# Designing a minibinder against a Bacillota dUTPase

A tryptophan sits in a loop at one end of this site on a Bacillota dUTPase, with two phenylalanines close by. The rest of the site is mostly helical, mixing leucines with polar and charged side chains. All structures and binding outcomes here are a computer model's predictions, not measurements.

Target sequence: MTINLNDLFAKQRELDAHIQANHHLTYASTREKRLLALLVELGEFANETRAFKFWSLKSPSPIEKILDEYADGMHFFLSLGIDIGSEKHIYQMEMPPLDLTNQVLQVYHLIDVMGQSLTVATFEAAFASFLNIPLLLGRGPDDVIGAYYQKLGVNYKRQQEKY

Starting binder, 70 residues: SFSKWSFIILIIILILIKRYLEEAYEDGFTEEEMEKEVDKFISKNTAFTEESKEFLKKHAKELIRAIANR

This is the structural model for those sequences.
Amino acid sequence: MTINLNDLFAKQRELDAHIQANHHLTYASTREKRLLALLVELGEFANETRAFKFWSLKSPSPIEKILDEYADGMHFFLSLGIDIGSEKHIYQMEMPPLDLTNQVLQVYHLIDVMGQSLTVATFEAAFASFLNIPLLLGRGPDDVIGAYYQKLGVNYKRQQEKY
Amino acid sequence: SFSKWSFIILIIILILIKRYLEEAYEDGFTEEEMEKEVDKFISKNTAFTEESKEFLKKHAKELIRAIANR
Repeated sequence: MTINLNDLFAKQRELDAHIQANHHLTYASTREKRLLALLVELGEFANETRAFKFWSLKSPSPIEKILDEYADGMHFFLSLGIDIGSEKHIYQMEMPPLDLTNQVLQVYHLIDVMGQSLTVATFEAAFASFLNIPLLLGRGPDDVIGAYYQKLGVNYKRQQEKY
Repeated sequence: SFSKWSFIILIIILILIKRYLEEAYEDGFTEEEMEKEVDKFISKNTAFTEESKEFLKKHAKELIRAIANR
């Protein structure tokens, strides 16, 4: 399944530029904080899915809440990709051979690799693994893109309202 | 020894595990049952090194004892 993130990267670049101008920040000055934020947001996502549950009776959160937390992680991934100059905006979403729990752990592992050596290659490996997670939830490219715009609260709804 | 990012990740994972251990204890699970299940959960993972898994297992046991003796 192909996901085209051109518009999301463009939108994230605009958002980052606005924040950076208003607060006198740079990608370099915020890089470690954005990496830490990514790790925290992945944890919040895992919490909403109950991915680390091994004997709790509680059900996962509604899919809308789960996708809302996923979109927080997406924001930080996109920002890091722009920061390091990743030009890959079209990815193949592939069903991982792992269950949700182990896929989340695999993403943490790849973020660790990325944090030790932040390069285009380590970023794209971690991001590709993160992009595969929605398939384990029965969700595809449109769900991911929609959740990003839903988190922003603006542009995706306006495009749809034209009809 | 762990890198900065590896250590932060392991601490986040322990916090997530702690939430589920607290739920299990409140649901009436014994310390032995909690230890067995968390050990099995960590051991099944293939992405982390054996050193990282031993760190998680050691501190999960400490969390179980702390939860049960509070």

The binder's first helix runs from the target's Glu32 and Asp112, past Leu39, to the aromatic loop holding Phe52, Phe54 and Trp55. Its second helix also meets that loop, and the segment after it lies against the target's Asn102, Leu105 and His109. Each candidate is compared with the working design, meaning the best one so far.

## The binder's N-terminus and loops

S3A removes the hydroxyl from the binder's Ser3, which rests against the target's Gln116. The candidate is predicted to bind worse and is set aside. The model cannot place it with confidence, so any reason is tentative, but a serine just ahead of a helix often caps it, which alanine cannot do.

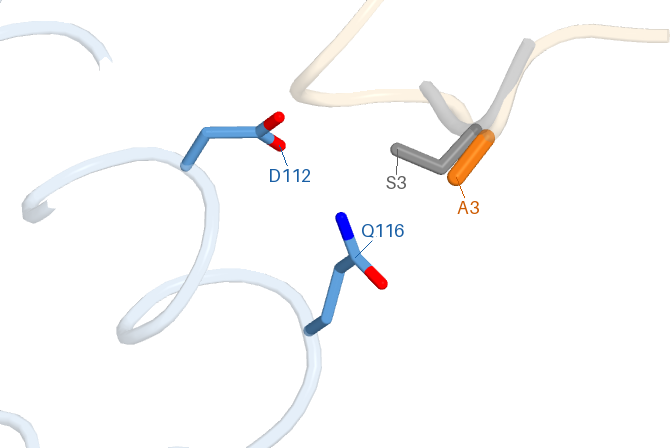
S3A near the target's Asp112 and Gln116, with the old side chain gray, the new one orange and target residues blue. Here and below, any dashes link polar atoms that lie close in one sampled model; some don't hold up in repeat predictions, and the text doesn't count them.

T46K replaces the binder's Thr46, a loop residue with no consistent target contact. Predicted binding is essentially unchanged, so the starting design stays. The lysine finds no lasting partner either, which probably explains the indifference.

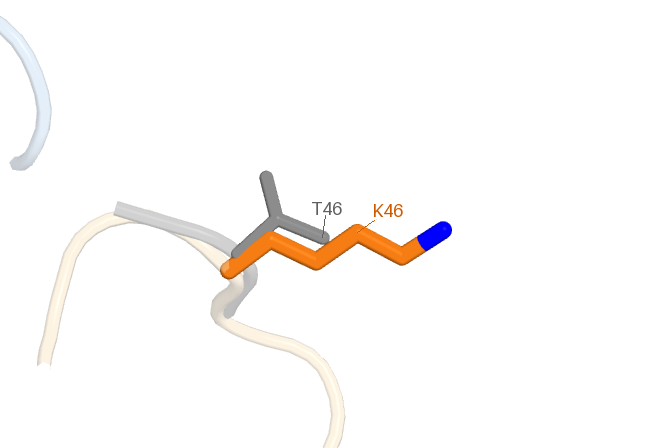
T46K, with no target residue close enough to be drawn.

Y20F/A47G trims the binder's Tyr20, which lies against the target's Arg50, Phe52 and Lys53, and its Ala47, which touches the target's His109. Predicted affinity holds level, and neither substitution is kept. Phe20 retains the tyrosine's partners and adds the target's Phe54, while Gly47 has no stable contact. Both changes may be harmless, or a gain may offset a loss.

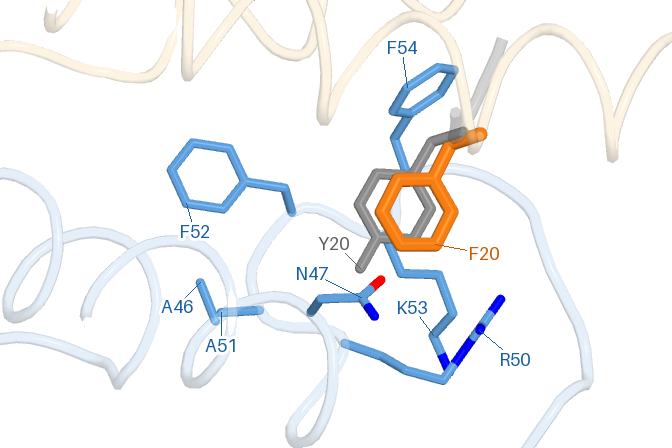
Y20F among the target's Arg50, Phe52, Lys53 and Phe54.

F29D puts an acid in place of the binder's Phe29, a loop residue lying on the target's Trp55. This is expected to reduce affinity, and it is dropped. No reliable bound structure emerges, but a short, charged side chain is plausibly a poor cover for a largely nonpolar indole ring.

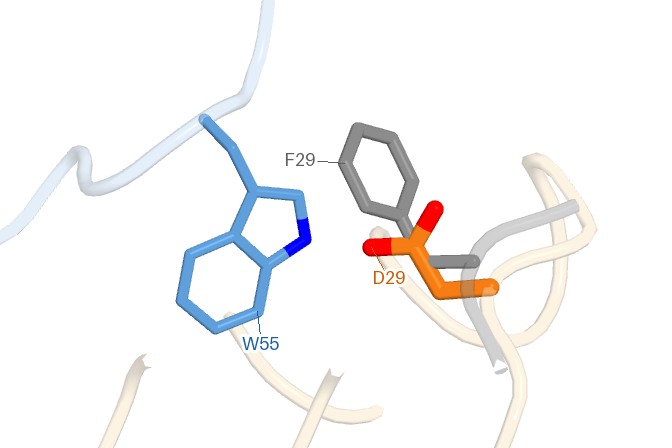
F29D beside the target's Trp55.

## Around the target's Phe52 and Leu105

I13L/Y20W changes the binder's Ile13, which contacts the target's Phe52 and Leu105, along with Tyr20 on the target's Arg50, Phe52 and Lys53. The pair makes no real difference to predicted binding and is not adopted. Leu13 additionally reaches the target's Tyr108. Trp20 gives up Arg50 but forms a backbone hydrogen bond to the target's Trp55. Contacts seem to be traded without net benefit.

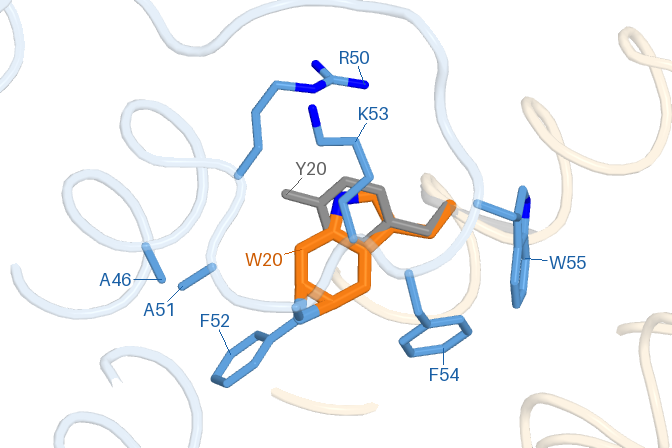
Y20W near the target's Arg50, Phe52, Lys53 and Trp55.

K44S/A47V alters the binder's Lys44, which only grazes the target's Asn102, and Ala47, against the target's His109. Predicted binding is stronger, and this becomes the working design. Ser44 makes no regular contact, whereas Val47 spreads across the target's Leu105, Gln106 and His109. The binder's Asn45 loses its hydrogen bond to Asn102. Valine's extra nonpolar surface is the likelier explanation, although neither substitution is tested alone.

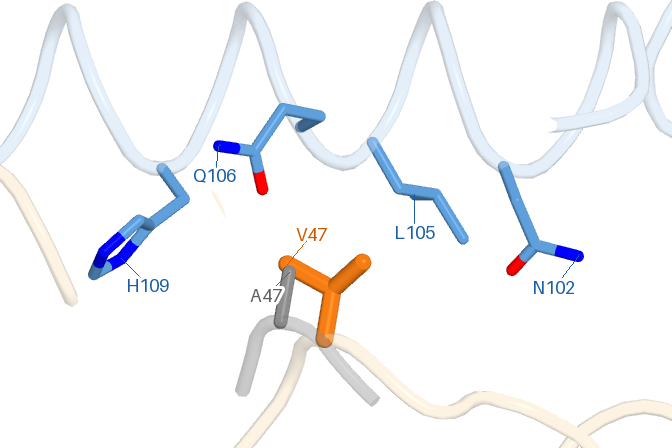
A47V against the target's Asn102, Leu105, Gln106 and His109.

F41G strips the ring from the binder's Phe41, which nestles against the target's Phe52, Phe54 and Thr101. Predicted affinity falls, so the phenylalanine stays. Glycine just brushes Phe54, and the binder's Val38 loses hold of that ring too. New polar contacts elsewhere apparently cannot repay the lost aromatic packing, and glycine may also loosen the second helix.

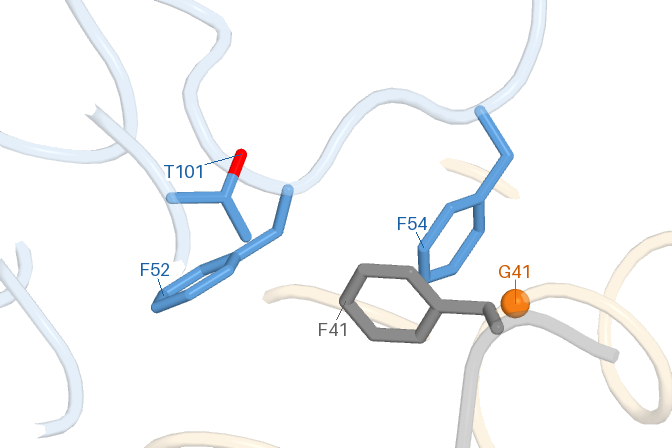
F41G facing the target's Phe52, Phe54 and Thr101.

## The aromatic loop and the long first helix

F29M swaps the binder's ring on the target's Trp55 for a flexible chain. The candidate is predicted to bind about as well and is not taken up. Met29 still covers Trp55, though the binder's Glu37 no longer does. Together with the aspartate result, this suggests that position 29 needs nonpolar surface but not necessarily a ring.

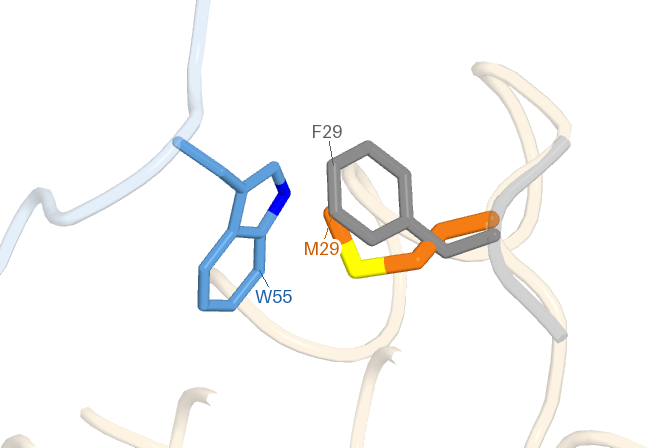
F29M next to the target's Trp55.

I9F/E23D changes both ends of the binder's first helix. Ile9 sits among the target's Leu39, Tyr108 and Asp112, while Glu23 forms a salt bridge with the target's Arg50 and a hydrogen bond with Ser56. Predicted binding is far weaker, and both are discarded. The model finds no convincing arrangement of the complex. Phenylalanine may be too bulky, aspartate too short, or both.

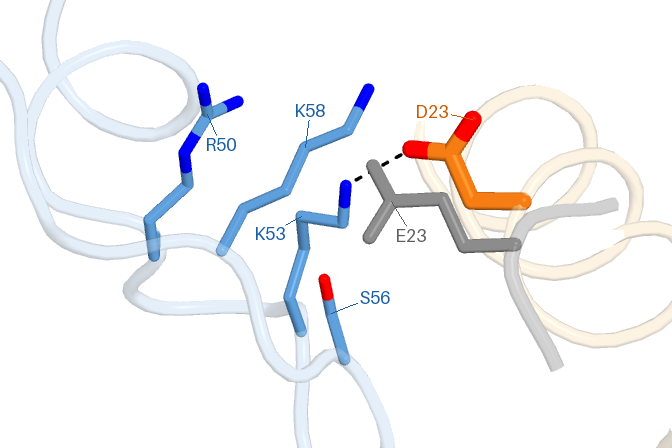
E23D near the target's Arg50, Lys53, Ser56 and Lys58.

L16V shortens the binder's Leu16, which lies over the target's Gly43 and Phe52. The substitution is predicted to diminish binding, so leucine remains. Valine keeps both partners, and the contacts alone do not explain the loss. It may fill the space above the glycine less fully, and it is less suited to a helix.

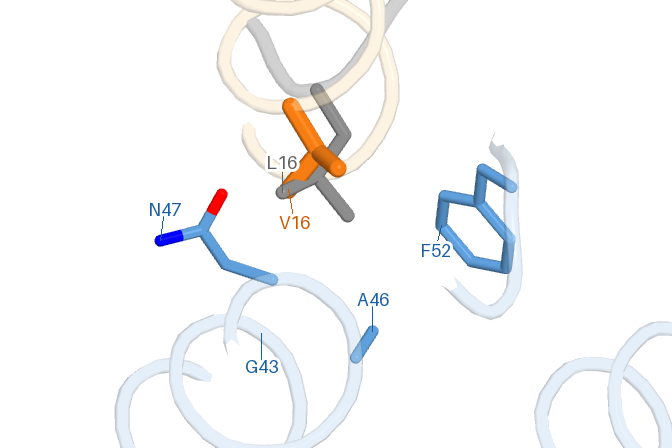
L16V over the target's Gly43, Ala46, Asn47 and Phe52.

N45F places a ring at the binder's Asn45, which in the working design touches only the target's Leu105. Predicted affinity rises sharply, and the substitution is carried forward. Phe45 contacts both Leu105 and the target's Phe52, and the binder's Glu23 gains a salt bridge to the target's Lys58. Most likely, the ring buries a hydrophobic patch that the polar amide suited poorly.

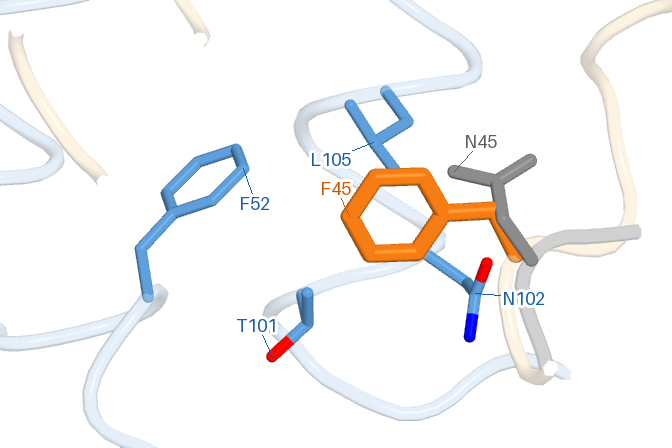
N45F among the target's Phe52, Thr101, Asn102 and Leu105.

Y20E puts a charge at the binder's Tyr20, which now contacts the target's Arg50, Phe52, Lys53 and Phe54 and hydrogen-bonds to Trp55 through its backbone. Predicted binding stays where it was, and tyrosine is retained. Glu20 forms a salt bridge with Arg50 and still lies along Phe52, Lys53 and Phe54. Charge pairing may make up for the missing ring.

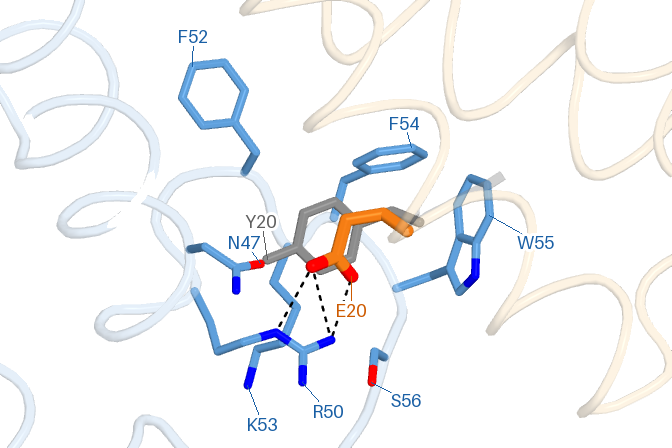
Y20E beside the target's Arg50, Phe52, Lys53 and Phe54.

A24Q enlarges the binder's Ala24, which sits against the target's Trp55. The candidate is predicted to bind worse and goes no further. Gln24 touches the target's Phe54 as well as Trp55, but the binder's Tyr20 loses its backbone hydrogen bond to Trp55, and Glu23 stops packing against the target's Lys58. The longer, polar side chain probably crowds a spot where a methyl fits.

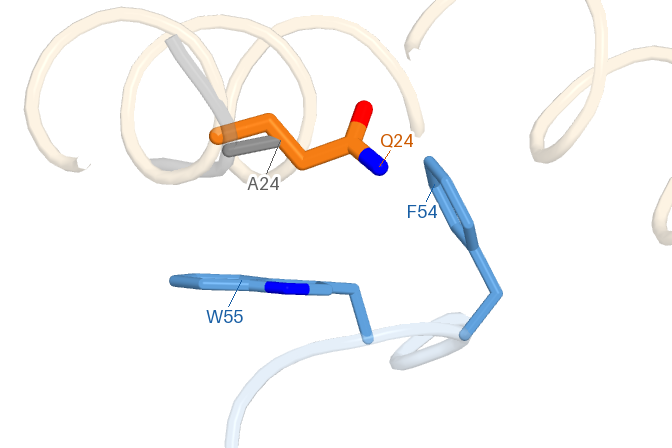
A24Q against the target's Phe54 and Trp55.

Y20F, this time alone, removes the hydroxyl from the binder's Tyr20 where it lies along the target's loop from Arg50 to Trp55. No appreciable change in affinity is expected, and the working design stands. Phe20 keeps Arg50, Phe52 and Lys53 but loses Phe54 and the backbone bond to Trp55. Neither the hydroxyl nor that bond appears essential.

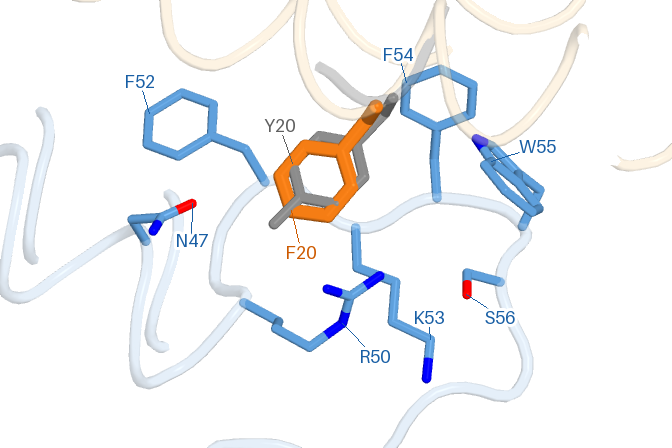
Y20F alongside the target's Arg50, Phe52, Lys53, Phe54 and Trp55.

## The Asp112 end and the loop contacts

I9L exchanges the binder's Ile9, set among the target's Leu39, Tyr108 and Asp112, for its isomer. Predicted affinity falls steeply, so isoleucine is kept. Leu9 reaches only Tyr108, and the binder's Trp5 loses contact with Asp112. Since the two side chains are equally large and similarly hydrophobic, shape is the likely issue. A snug fit would also be consistent with the loss predicted for I9F/E23D.

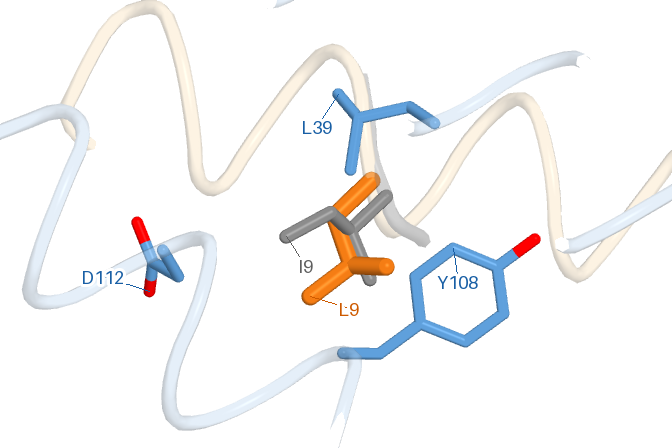
I9L among the target's Leu39, Tyr108 and Asp112.

F29L/T46K changes the binder's Phe29, on the target's Trp55, and Thr46, which by now hydrogen-bonds to the target's Asn102 through both backbone and side chain. The pair is expected to enhance affinity, and both join the working design. Leu29 stays on Trp55, while Lys46 keeps the backbone bond and lies against Asn102. The binder's Ile13 and Ile17 gain contact with the target's Phe52 and Phe54 respectively, and its Asp27 hydrogen-bonds to Trp55, although Glu23 loses the target's Lys58.

Closer packing around the aromatic loop may be responsible. T46K was neutral earlier, but in different surroundings, so the credit cannot be assigned to either substitution.

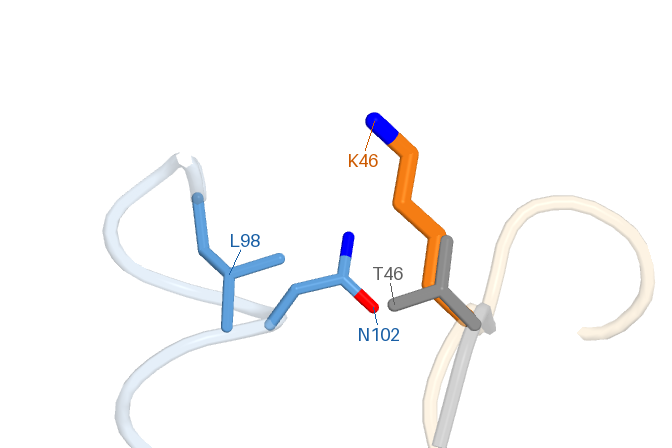
T46K near the target's Leu98 and Asn102.

Y20E returns in this new setting, where the binder's Tyr20 contacts the target's Arg50, Phe52, Lys53 and Phe54. Predicted binding is again about the same, and tyrosine stays. Glu20 lies along Phe52, Lys53 and Phe54 and hydrogen-bonds to the backbone of the target's Ser56, with no salt bridge to Arg50. That bridge therefore seems unnecessary, and the position simply looks tolerant.

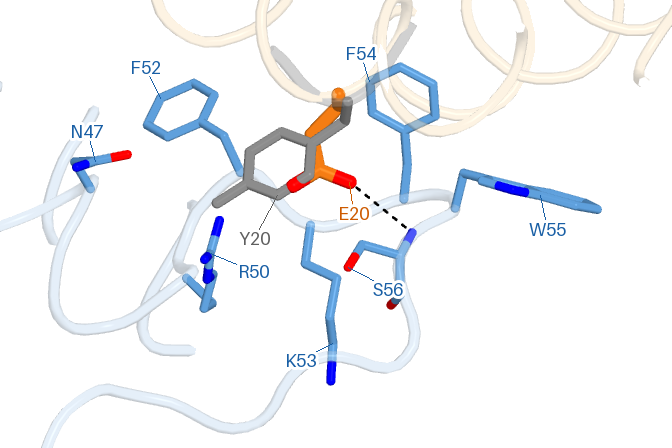
Y20E near the target's Arg50, Phe52, Lys53, Phe54 and Ser56.

S6M lengthens the binder's Ser6, which at this stage makes only glancing contact with the target's Asp112. It is predicted to boost binding and is kept. Met6 packs against Asp112 and hydrogen-bonds to it through the backbone, so it may seat the start of the helix better. The binder's Ile8 also gains the target's Leu36 and Leu39, but those contacts appeared with the preceding Y20E too, without benefit.

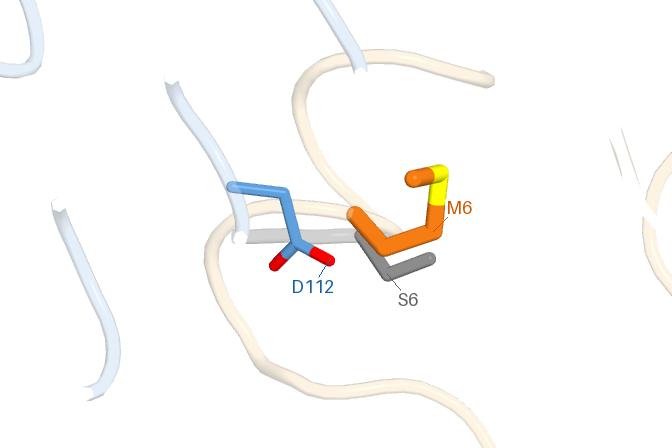
S6M beside the target's Asp112.

## What the target asks of a binder

The best design overall carries S6M/F29L/K44S/N45F/T46K/A47V. It is predicted to bind far better than the starting design, and its interface is modelled with confidence.

Final sequence: SFSKWMFIILIIILILIKRYLEEAYEDGLTEEEMEKEVDKFISSFKVFTEESKEFLKKHAKELIRAIANR

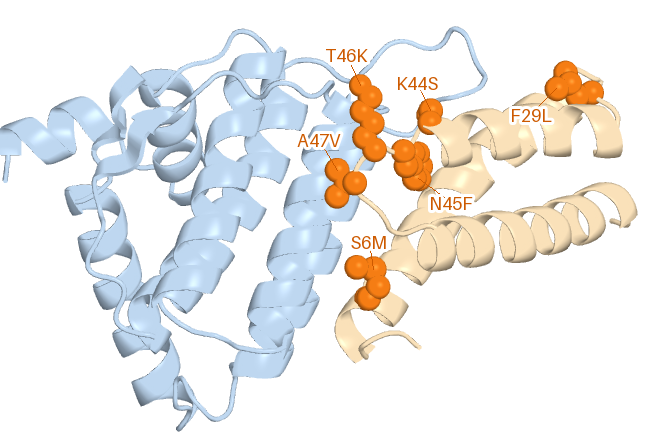
The whole final complex, with the target pale blue, the binder pale orange and the side chains that differ from the start as orange spheres.

The predictions favor well-fitted hydrophobic contact at both ends of the site. At the helical end, they favor isoleucine at binder position 9, against the target's Leu39 and Tyr108, with serine at 3 and methionine at 6 near Asp112. The binder's Trp5 makes broad contact there and its Lys4 pairs with the target's Glu32, though neither is varied.

Toward the aromatic loop, the predictions favor leucine at binder position 16 and phenylalanines at 41 and 45, all touching the target's Phe52, with Phe45 also covering Leu105. Valine at 47 and lysine at 46 fit nearby, though each was adopted as part of a pair. The target's Trp55 is best served by a small residue at binder position 24 and a nonpolar one at 29. Position 20 accepts either a ring or glutamate.

The changes to avoid in the binder, judging by predicted affinity, are reshaping Ile9, shrinking Leu16 or Phe41, removing the Ser3 hydroxyl, crowding Trp55 with glutamine at 24, and placing an aspartate against it at 29.